User: The target is a thioredoxin domain-containing protein from Coemansia, possibly just one domain: MPVTQISDLDELRTAIRSNDRVIVNFGAGCCKNCQIMEPIYDKLSNEYSNIVFISVPIDNDEAVVKKYKIEVIPTFKFFEHSVEAGEVTGAIVCALMKGVKMLTAV
The starting nanobody is: QVQLVETGGGSVQAGDSLTLSCAASERILSTYNMGWYRQVPGKEREPVAALRADNGDTNYADSVEGRFTISRDNAKNTMYLRMSSLKPEDTAVYYCAASPSQFIFGPDAYWGQGTQVTVSS

The predicted pose of the binder on its target:
């Protein structure tokens, strides 16, 4: 289960900078749409070892919300070489899978 | 069927500036997500800059932050990459990309043919 839990903004920024391909799931434990997406996110993290999958709880982190402009949860952001190359807002499975395929395209 | 054409590449010295242009064949730049990537032959592509259509936000790779600026001119239907303080490590073929989806470099993206940038020390 390689999903990494990060709650600190500096730790998150370091993880994005240190890895070529990163997905970040911004959510909260009490969020029903986040709970729906969690098993799918976990499955994808086990299938794609060349992508770092991160989960960030935002319920006590105004700095993360402001930095990444999170307005809806769950929000998935897709980073390639530190560049934010994609975003999925809401619990949309096929959009999440399309973003994973973007990160694995050569 | 969008066509993208990069221009503005060339050979320069370290420390110089260069601006790349990406002209689109259709009026798309206000609604498509835009980006630049670069590639050294035999190596993986490296995204360098992105611009979101919906809010105009820009973001950059760490290696170019503070030196490169992505922008667009909707009246000219052209995207730009202004590169300053160029280094030999910036030598690559630069490609622009435009996507109607939220995945700039994904399968729905349109790509240019590329323009060579060479930075001598």
């Amino acid at each position: 289960m390689p999903v990494t839990q990060i709650s600190d903004l500096d730790e998150l920024r370091t993880a994005i900078r240190s890895n070529d391909r990163v997905i970040v799931n911004f959510g909260a434990g009490c969020c029903k749409n986040c709970q729906i997406m969690e098993p799918i996110y976990d499955k994808l993290s086990n299938e794609y070892s060349n992508i770092v999958f991160i989960s960030v709880p935002i319920d006590n982190d105004e700095a993360v919300v402001k930095k990444y402009k999170i307005e809806v949860i769950p929000t998935f952001k897709f980073f390639e070489h530190s560049v934010e190359a994609g975003e999925v807002t809401g619990a949309i499975v096929c959009a999440l899978m399309k973003g994973v395929k973007m990160l694995t395209a050569v | 069927q969008v066509q993208l054409v990069e221009t503005g590449g060339g050979s320069v010295q370290a420390g110089d500036s260069l601006t790349l242009s990406c002209a689109a064949s259709e009026r798309i730049l206000s609604t498509y997500n835009m980006g630049w990537y670069r590639q050294v032959p035999g190596k993986e592509r490296e995204p360098v800059a992105a611009l979101r259509a919906d809010n105009g936000d820009t973001n950059y790779a760490d290696s170019v932050e503070g030196r490169f600026t992505i922008s667009r001119d909707n009246a000219k239907n052209t995207m730009y990459l202004r590169m300053s303080s160029l280094k030999p490590e910036d030598t690559a073929v630069y490609y622009c990309a435009a996507s109607p989806s939220q995945f700039i470099f994904g399968p729905d993206a349109y790509w240019g043919q590329g323009t060579q940038v060479t930075v001598s020390s």
Where does it sit?

Expert: Against the target's strand around Glu84 and neighbouring helix around Met102, using CDR2, CDR3 and framework residues. Numbering is sequential along each chain, not an antibody scheme. Every structure and binding effect here, however plausible, is computed rather than measured.

User: Give a verdict on arginine 52 to histidine with phenylalanine 103 to isoleucine: tighter, looser or the same?

Expert: Much looser, by prediction. Originally, CDR2's Arg52 forms salt bridges with target Glu84 and Glu87, while CDR3's Phe103 nestles against target Phe78, Gly86, Val88, Lys98, Gly99 and Met102. The variant has no reliable pose, so its contacts are unknown.

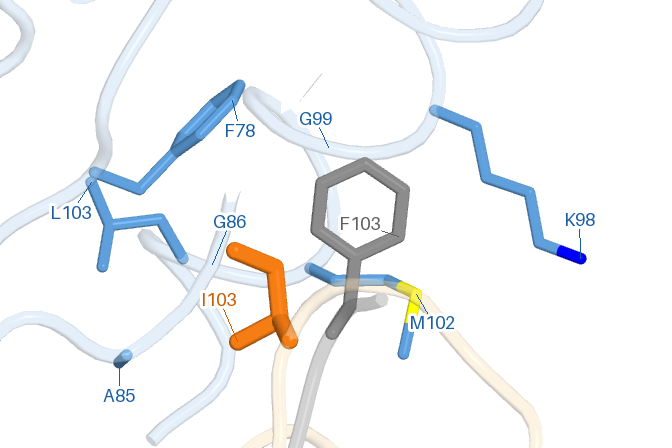
Phenylalanine 103 to isoleucine near target Phe78 and Met102, with the old side chain gray, the new orange and target residues blue. Dashes in these pictures mark polar contacts in a single prediction; the description keeps to bonds found in a majority of the models.

User: Do aspartate 57 to tyrosine, glutamine 102 to glycine and proline 107 to alanine favour binding?

Expert: They are predicted to disfavour it strongly. Tyr57 gives up a salt bridge to target Lys69, Gly102 trades packing on target Glu87 for a backbone hydrogen bond, and Ala107 only grazes target Met102. Lost charge pairing or a floppier CDR3 could be responsible.

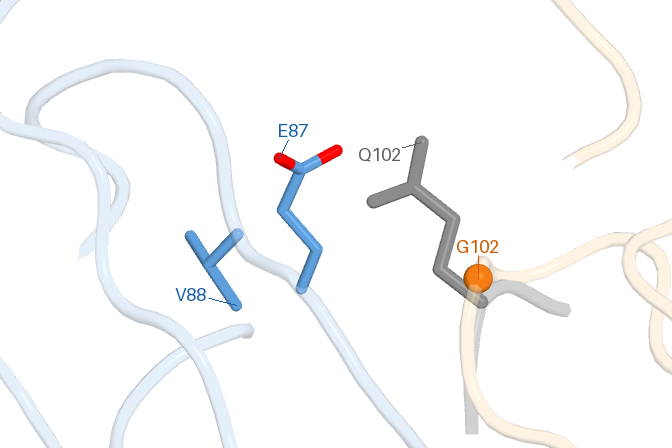
Glutamine 102 to glycine beside target Glu87 and Val88.

User: True or false: aspartate 108 to asparagine strengthens binding.

Expert: False; predicted binding weakens. The CDR3 salt bridge to target Lys98 disappears, as does Ile104's packing on target Ala85. Asparagine is similar in size but neutral, suggesting that the charge matters.

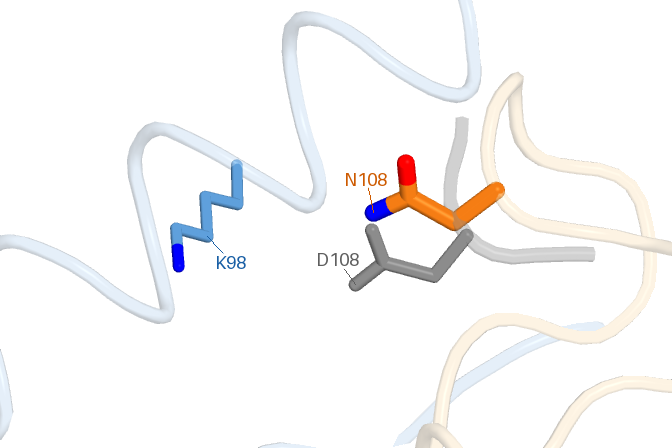
Aspartate 108 to asparagine near target Lys98.

User: If we change phenylalanine 105 to arginine and aspartate 108 to glutamate, do we lose affinity?

Expert: No, predicted affinity rises, making this the current lead. Phe105 merely rests on target Ala85, whereas Arg105 pairs with target Glu80, packs on Met102 and hydrogen-bonds to the backbones of Met102 and Ala105. Glu108 preserves the bridge to target Lys98. Arginine looks the likelier contributor, though both changed together.

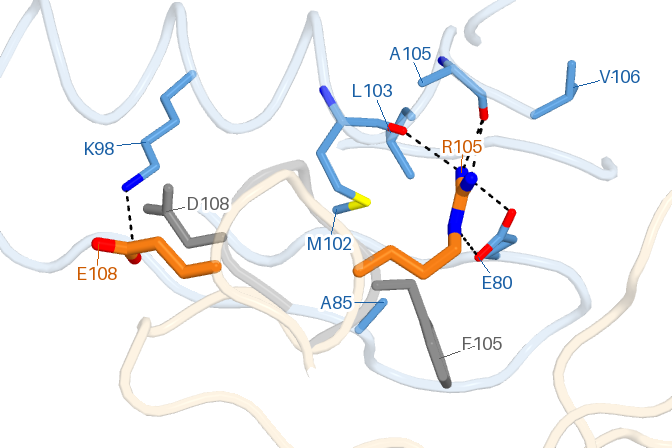
Phenylalanine 105 to arginine and aspartate 108 to glutamate, with target Glu80, Lys98 and Met102.

User: With asparagine 59 to serine, would the binder hold on more firmly?

Expert: Yes, more firmly in the prediction, and this becomes the current lead. This CDR2 residue keeps its hydrogen bond to target Glu84's backbone and its contact with Val83, but stops packing on Glu84. The contacts don't explain the gain; perhaps the smaller side chain fits more easily.

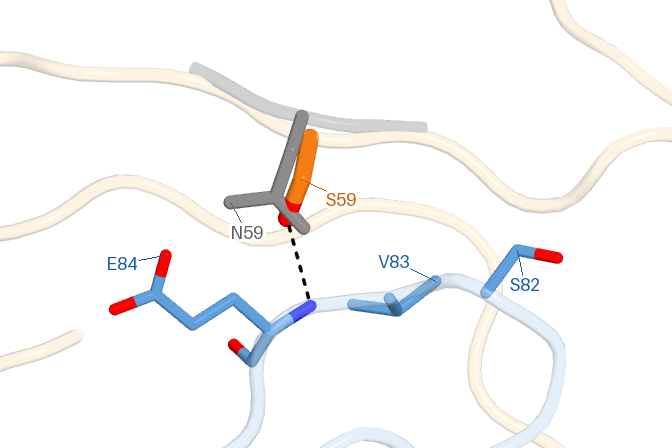
Asparagine 59 to serine beside target Val83 and Glu84.

User: Tighter, looser or the same with phenylalanine 103 to proline?

Expert: Far looser, as modelled. Proline still touches the target helix but misses Phe78, Gly86, Val88 and Lys98. Binder residue 104 also loses its backbone hydrogen bond to target Ala85. Proline probably both underfills the hydrophobic patch and distorts the loop.

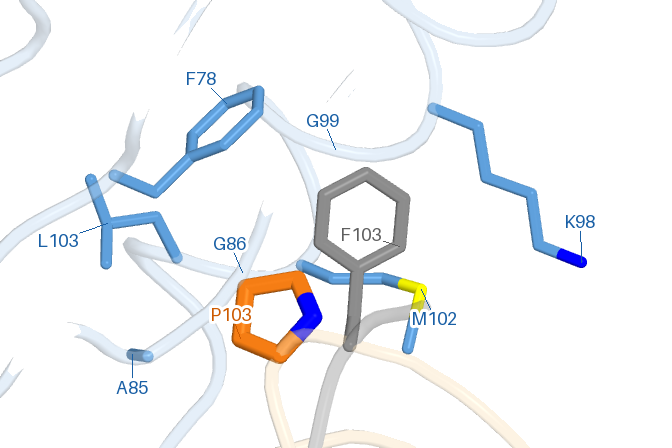
Phenylalanine 103 to proline among target Phe78, Gly99 and Met102.

User: Do isoleucine 28 to threonine, arginine 52 to phenylalanine and serine 59 to lysine favour or disfavour binding?

Expert: The prediction disfavours them. Phe52 exchanges two salt bridges for packing on target Glu84 and Ala85. Lys59 gains a bridge to Glu84 but loses the bond to its backbone. Residue 28, in CDR1, has no lasting contact either way. No single mutation can be blamed.

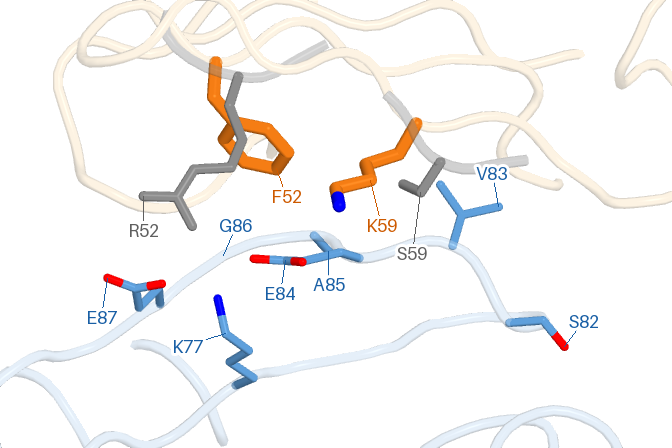
Arginine 52 to phenylalanine and serine 59 to lysine along target Glu84, Ala85 and Glu87.

User: True or false: alanine 50 to proline, phenylalanine 103 to tyrosine and isoleucine 104 to methionine improve binding.

Expert: False; computed binding is much weaker. Pro50 packs on target Val83, and Met104 keeps isoleucine's contacts. Tyr103 hydrogen-bonds to target Ala95's backbone but leaves Phe78, Gly86 and Val88. Its hydroxyl may draw the ring off that patch, though proline could also strain CDR2.

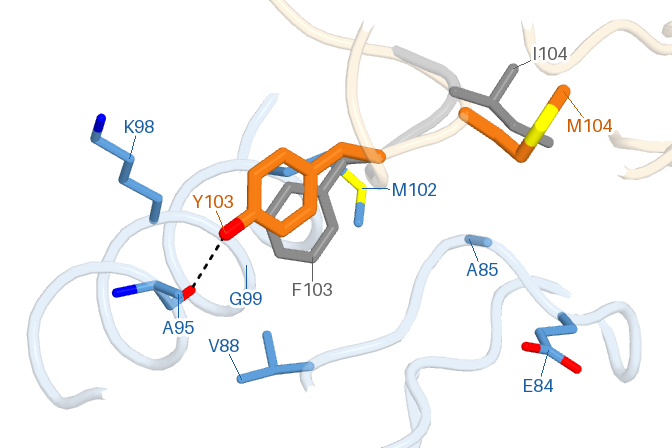
Phenylalanine 103 to tyrosine and isoleucine 104 to methionine near target Ala85, Ala95 and Met102.

User: Do we lose affinity with arginine 52 to phenylalanine, serine 101 to aspartate and isoleucine 104 to valine?

Expert: No, we are predicted to gain it, and all three enter the current lead. Phe52 lies across target Glu84, Ala85 and Gly86, giving up arginine's salt bridges but also its likely repulsion from target Lys77. Asp101 bridges to target Lys98, which serine only brushed. Val104 retains both packing and backbone bonding with target Ala85. Their individual contributions remain unresolved.

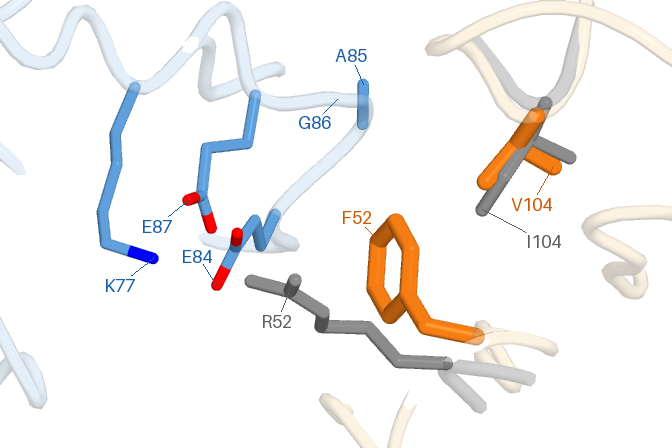
Arginine 52 to phenylalanine and isoleucine 104 to valine along target Glu84, Ala85 and Gly86.

User: Would reverting arginine 105 to phenylalanine give a firmer hold?

Expert: No, a far weaker one is predicted. The ring packs on target Ala85 and Met102 but cannot replace the Glu80 salt bridge or the two hydrogen bonds to target backbone. This lone mutation supports arginine's role in the earlier gain.

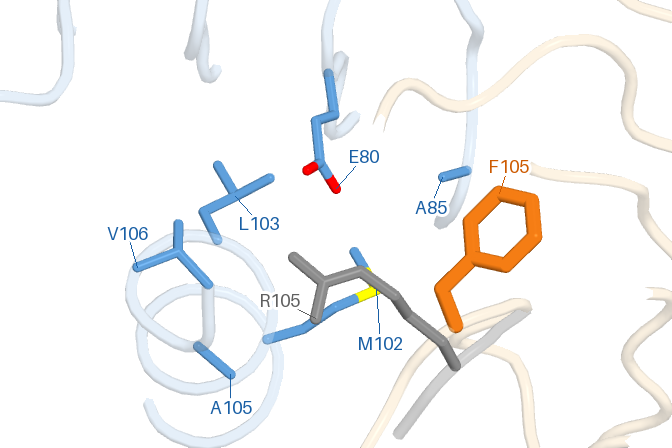
Arginine 105 to phenylalanine near target Glu80, Met102 and Ala105.

User: What is the verdict on serine 59 to leucine, phenylalanine 103 to asparagine and valine 104 to leucine?

Expert: Much looser in the model, with no trustworthy pose to inspect. Leucine lacks serine's hydroxyl for bonding to target Glu84, and polar asparagine seems ill-suited to the hydrophobic patch, but these are only inferences.

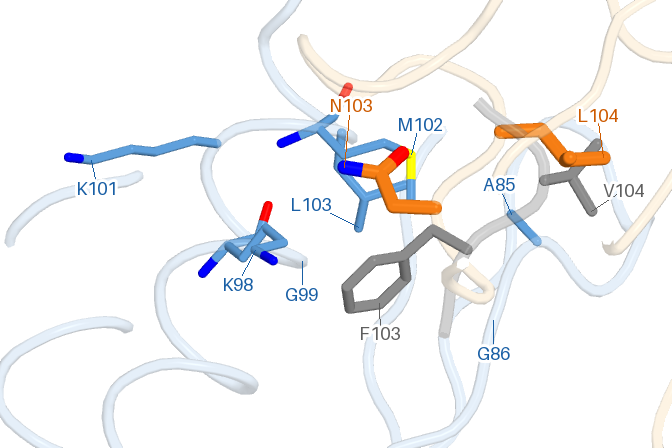
Phenylalanine 103 to asparagine and valine 104 to leucine, overlaid on the current lead's pose near target Ala85 and Met102.

User: Does alanine 50 to valine favour binding?

Expert: It disfavours predicted binding. Valine presses on target Val83, which alanine hardly reaches, but Gln102 loses its backbone bond to target Glu87 and Val104 its packing on target Ala85. The added bulk may nudge CDR3 away from the strand.

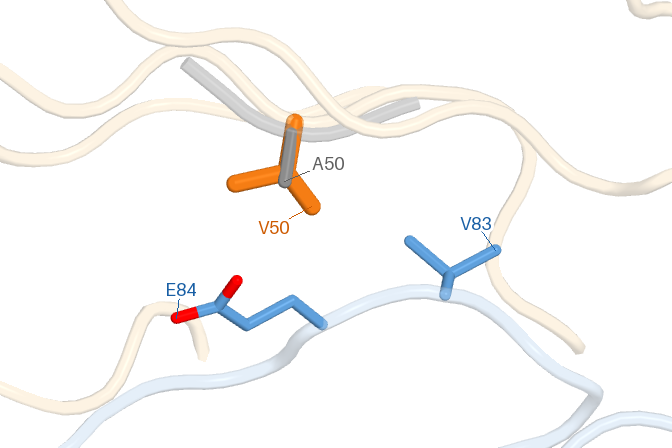
Alanine 50 to valine beside target Val83 and Glu84.

User: True or false: phenylalanine 52 to threonine, phenylalanine 103 to methionine and proline 107 to threonine strengthen binding.

Expert: False; predicted binding falls sharply. The threonines lose their predecessors' packing, on the target strand and Lys98 respectively. Met103 reaches target Phe78 and Met102 but misses Gly86, Val88, Lys98 and Gly99. The losses plausibly add up.

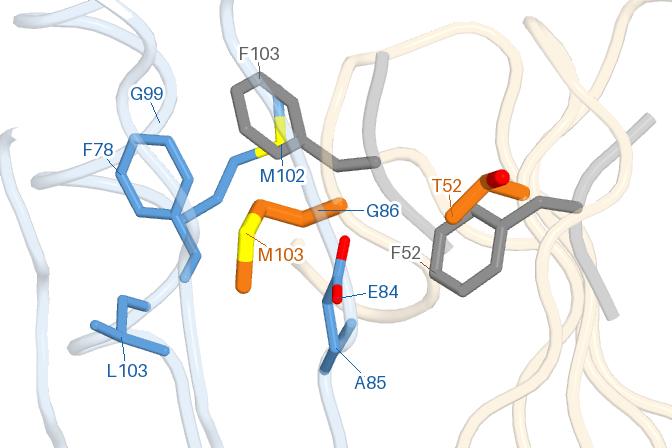
Phenylalanine 103 to methionine and phenylalanine 52 to threonine near target Phe78, Ala85 and Met102.

User: If we change aspartate 101 to glutamate and phenylalanine 103 to tyrosine, does affinity drop?

Expert: Yes, predicted affinity falls. Glu101 keeps the bridge to target Lys98, while Tyr103 again bonds to target Ala95 and abandons Phe78, Gly86 and Val88. That repeated shift makes tyrosine the likelier cause.

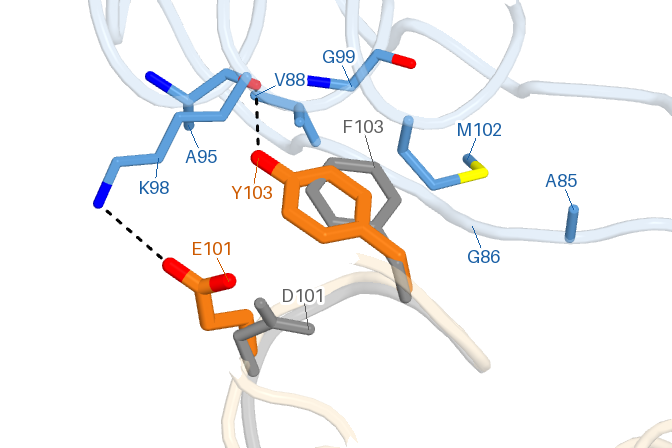
Phenylalanine 103 to tyrosine and aspartate 101 to glutamate near target Val88, Ala95 and Lys98.

User: Would phenylalanine 52 to tryptophan grip the target more firmly?

Expert: No, far less firmly, by prediction. Tryptophan covers the same three target residues, but framework Tyr37 loses its hydrogen bond to target Glu80, and Phe103 its contact with target Val88. The larger ring may shift the binder.

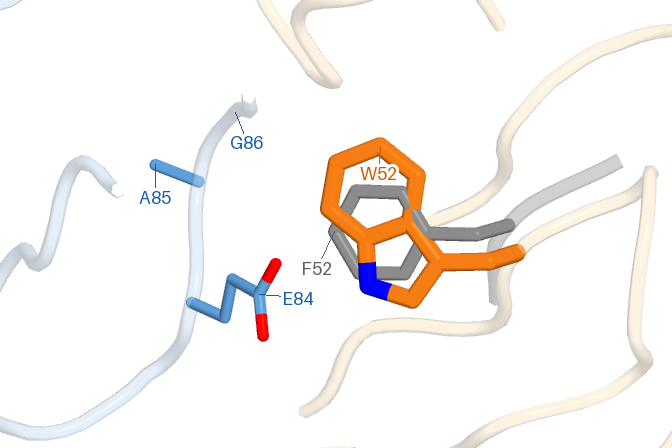
Phenylalanine 52 to tryptophan over target Glu84, Ala85 and Gly86.

User: Tighter, looser or unchanged with aspartate 57 to leucine, glutamine 102 to glutamate and phenylalanine 103 to valine?

Expert: Predicted to be much looser, and no dependable pose emerges. Leucine cannot form the salt bridge to target Lys69, glutamate might repel target Glu87, and valine probably underfills the patch. Any could contribute.

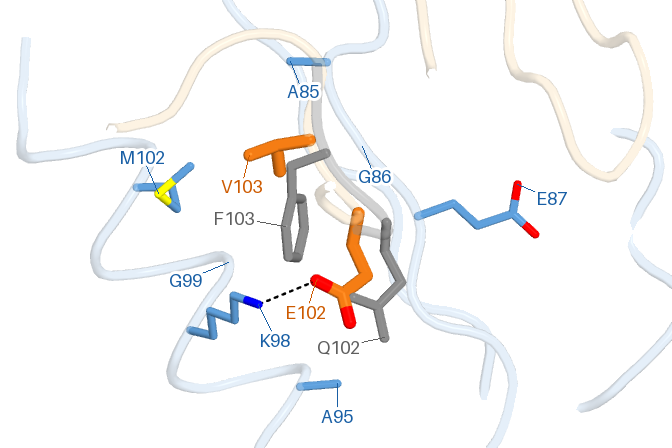
Phenylalanine 103 to valine and glutamine 102 to glutamate near target Glu87, Gly99 and Met102.

User: Which design comes out best?

Expert: The one carrying Phe52, Ser59, Asp101, Val104, Arg105 and Glu108, predicted to bind far better than the start, with a confidently modelled interface: QVQLVETGGGSVQAGDSLTLSCAASERILSTYNMGWYRQVPGKEREPVAALFADNGDTSYADSVEGRFTISRDNAKNTMYLRMSSLKPEDTAVYYCAASPDQFVRGPEAYWGQGTQVTVSS

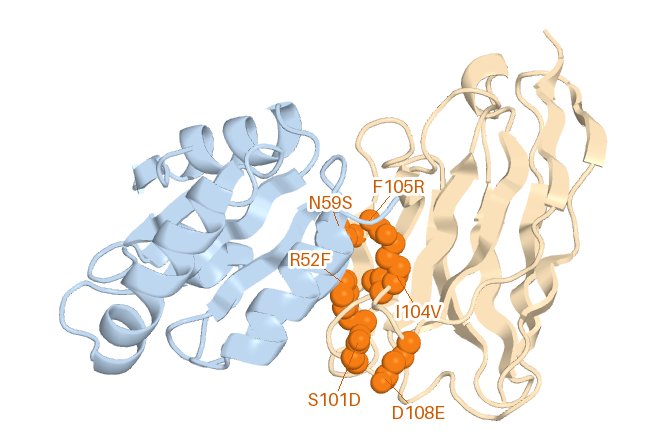
The final complex, target pale blue and binder pale orange, with side chains differing from the start as orange spheres.

User: What does this target want from a binder?

Expert: The predictions favour Phe103 filling the hydrophobic patch between the target's strand and helix, and Arg105 reaching target Glu80 and nearby backbone. They favour an acid facing target Lys98, a role Asp101 rather than Glu108 fills in the final model. Along the strand, they favour small Ala50 and Ser59, a phenylalanine-sized ring at 52, and backbone hydrogen bonds from 102 and 104. Binder Asp57 and Asp62 pair with target Lys69 and Arg17, and framework Pro47 adds packing, though none is tested alone.

Avoid extra bulk at 50 or 52, removing the charge at 105 or facing Lys98, and replacing Phe103: every design that replaces it is predicted to bind worse, although only proline is tested by itself.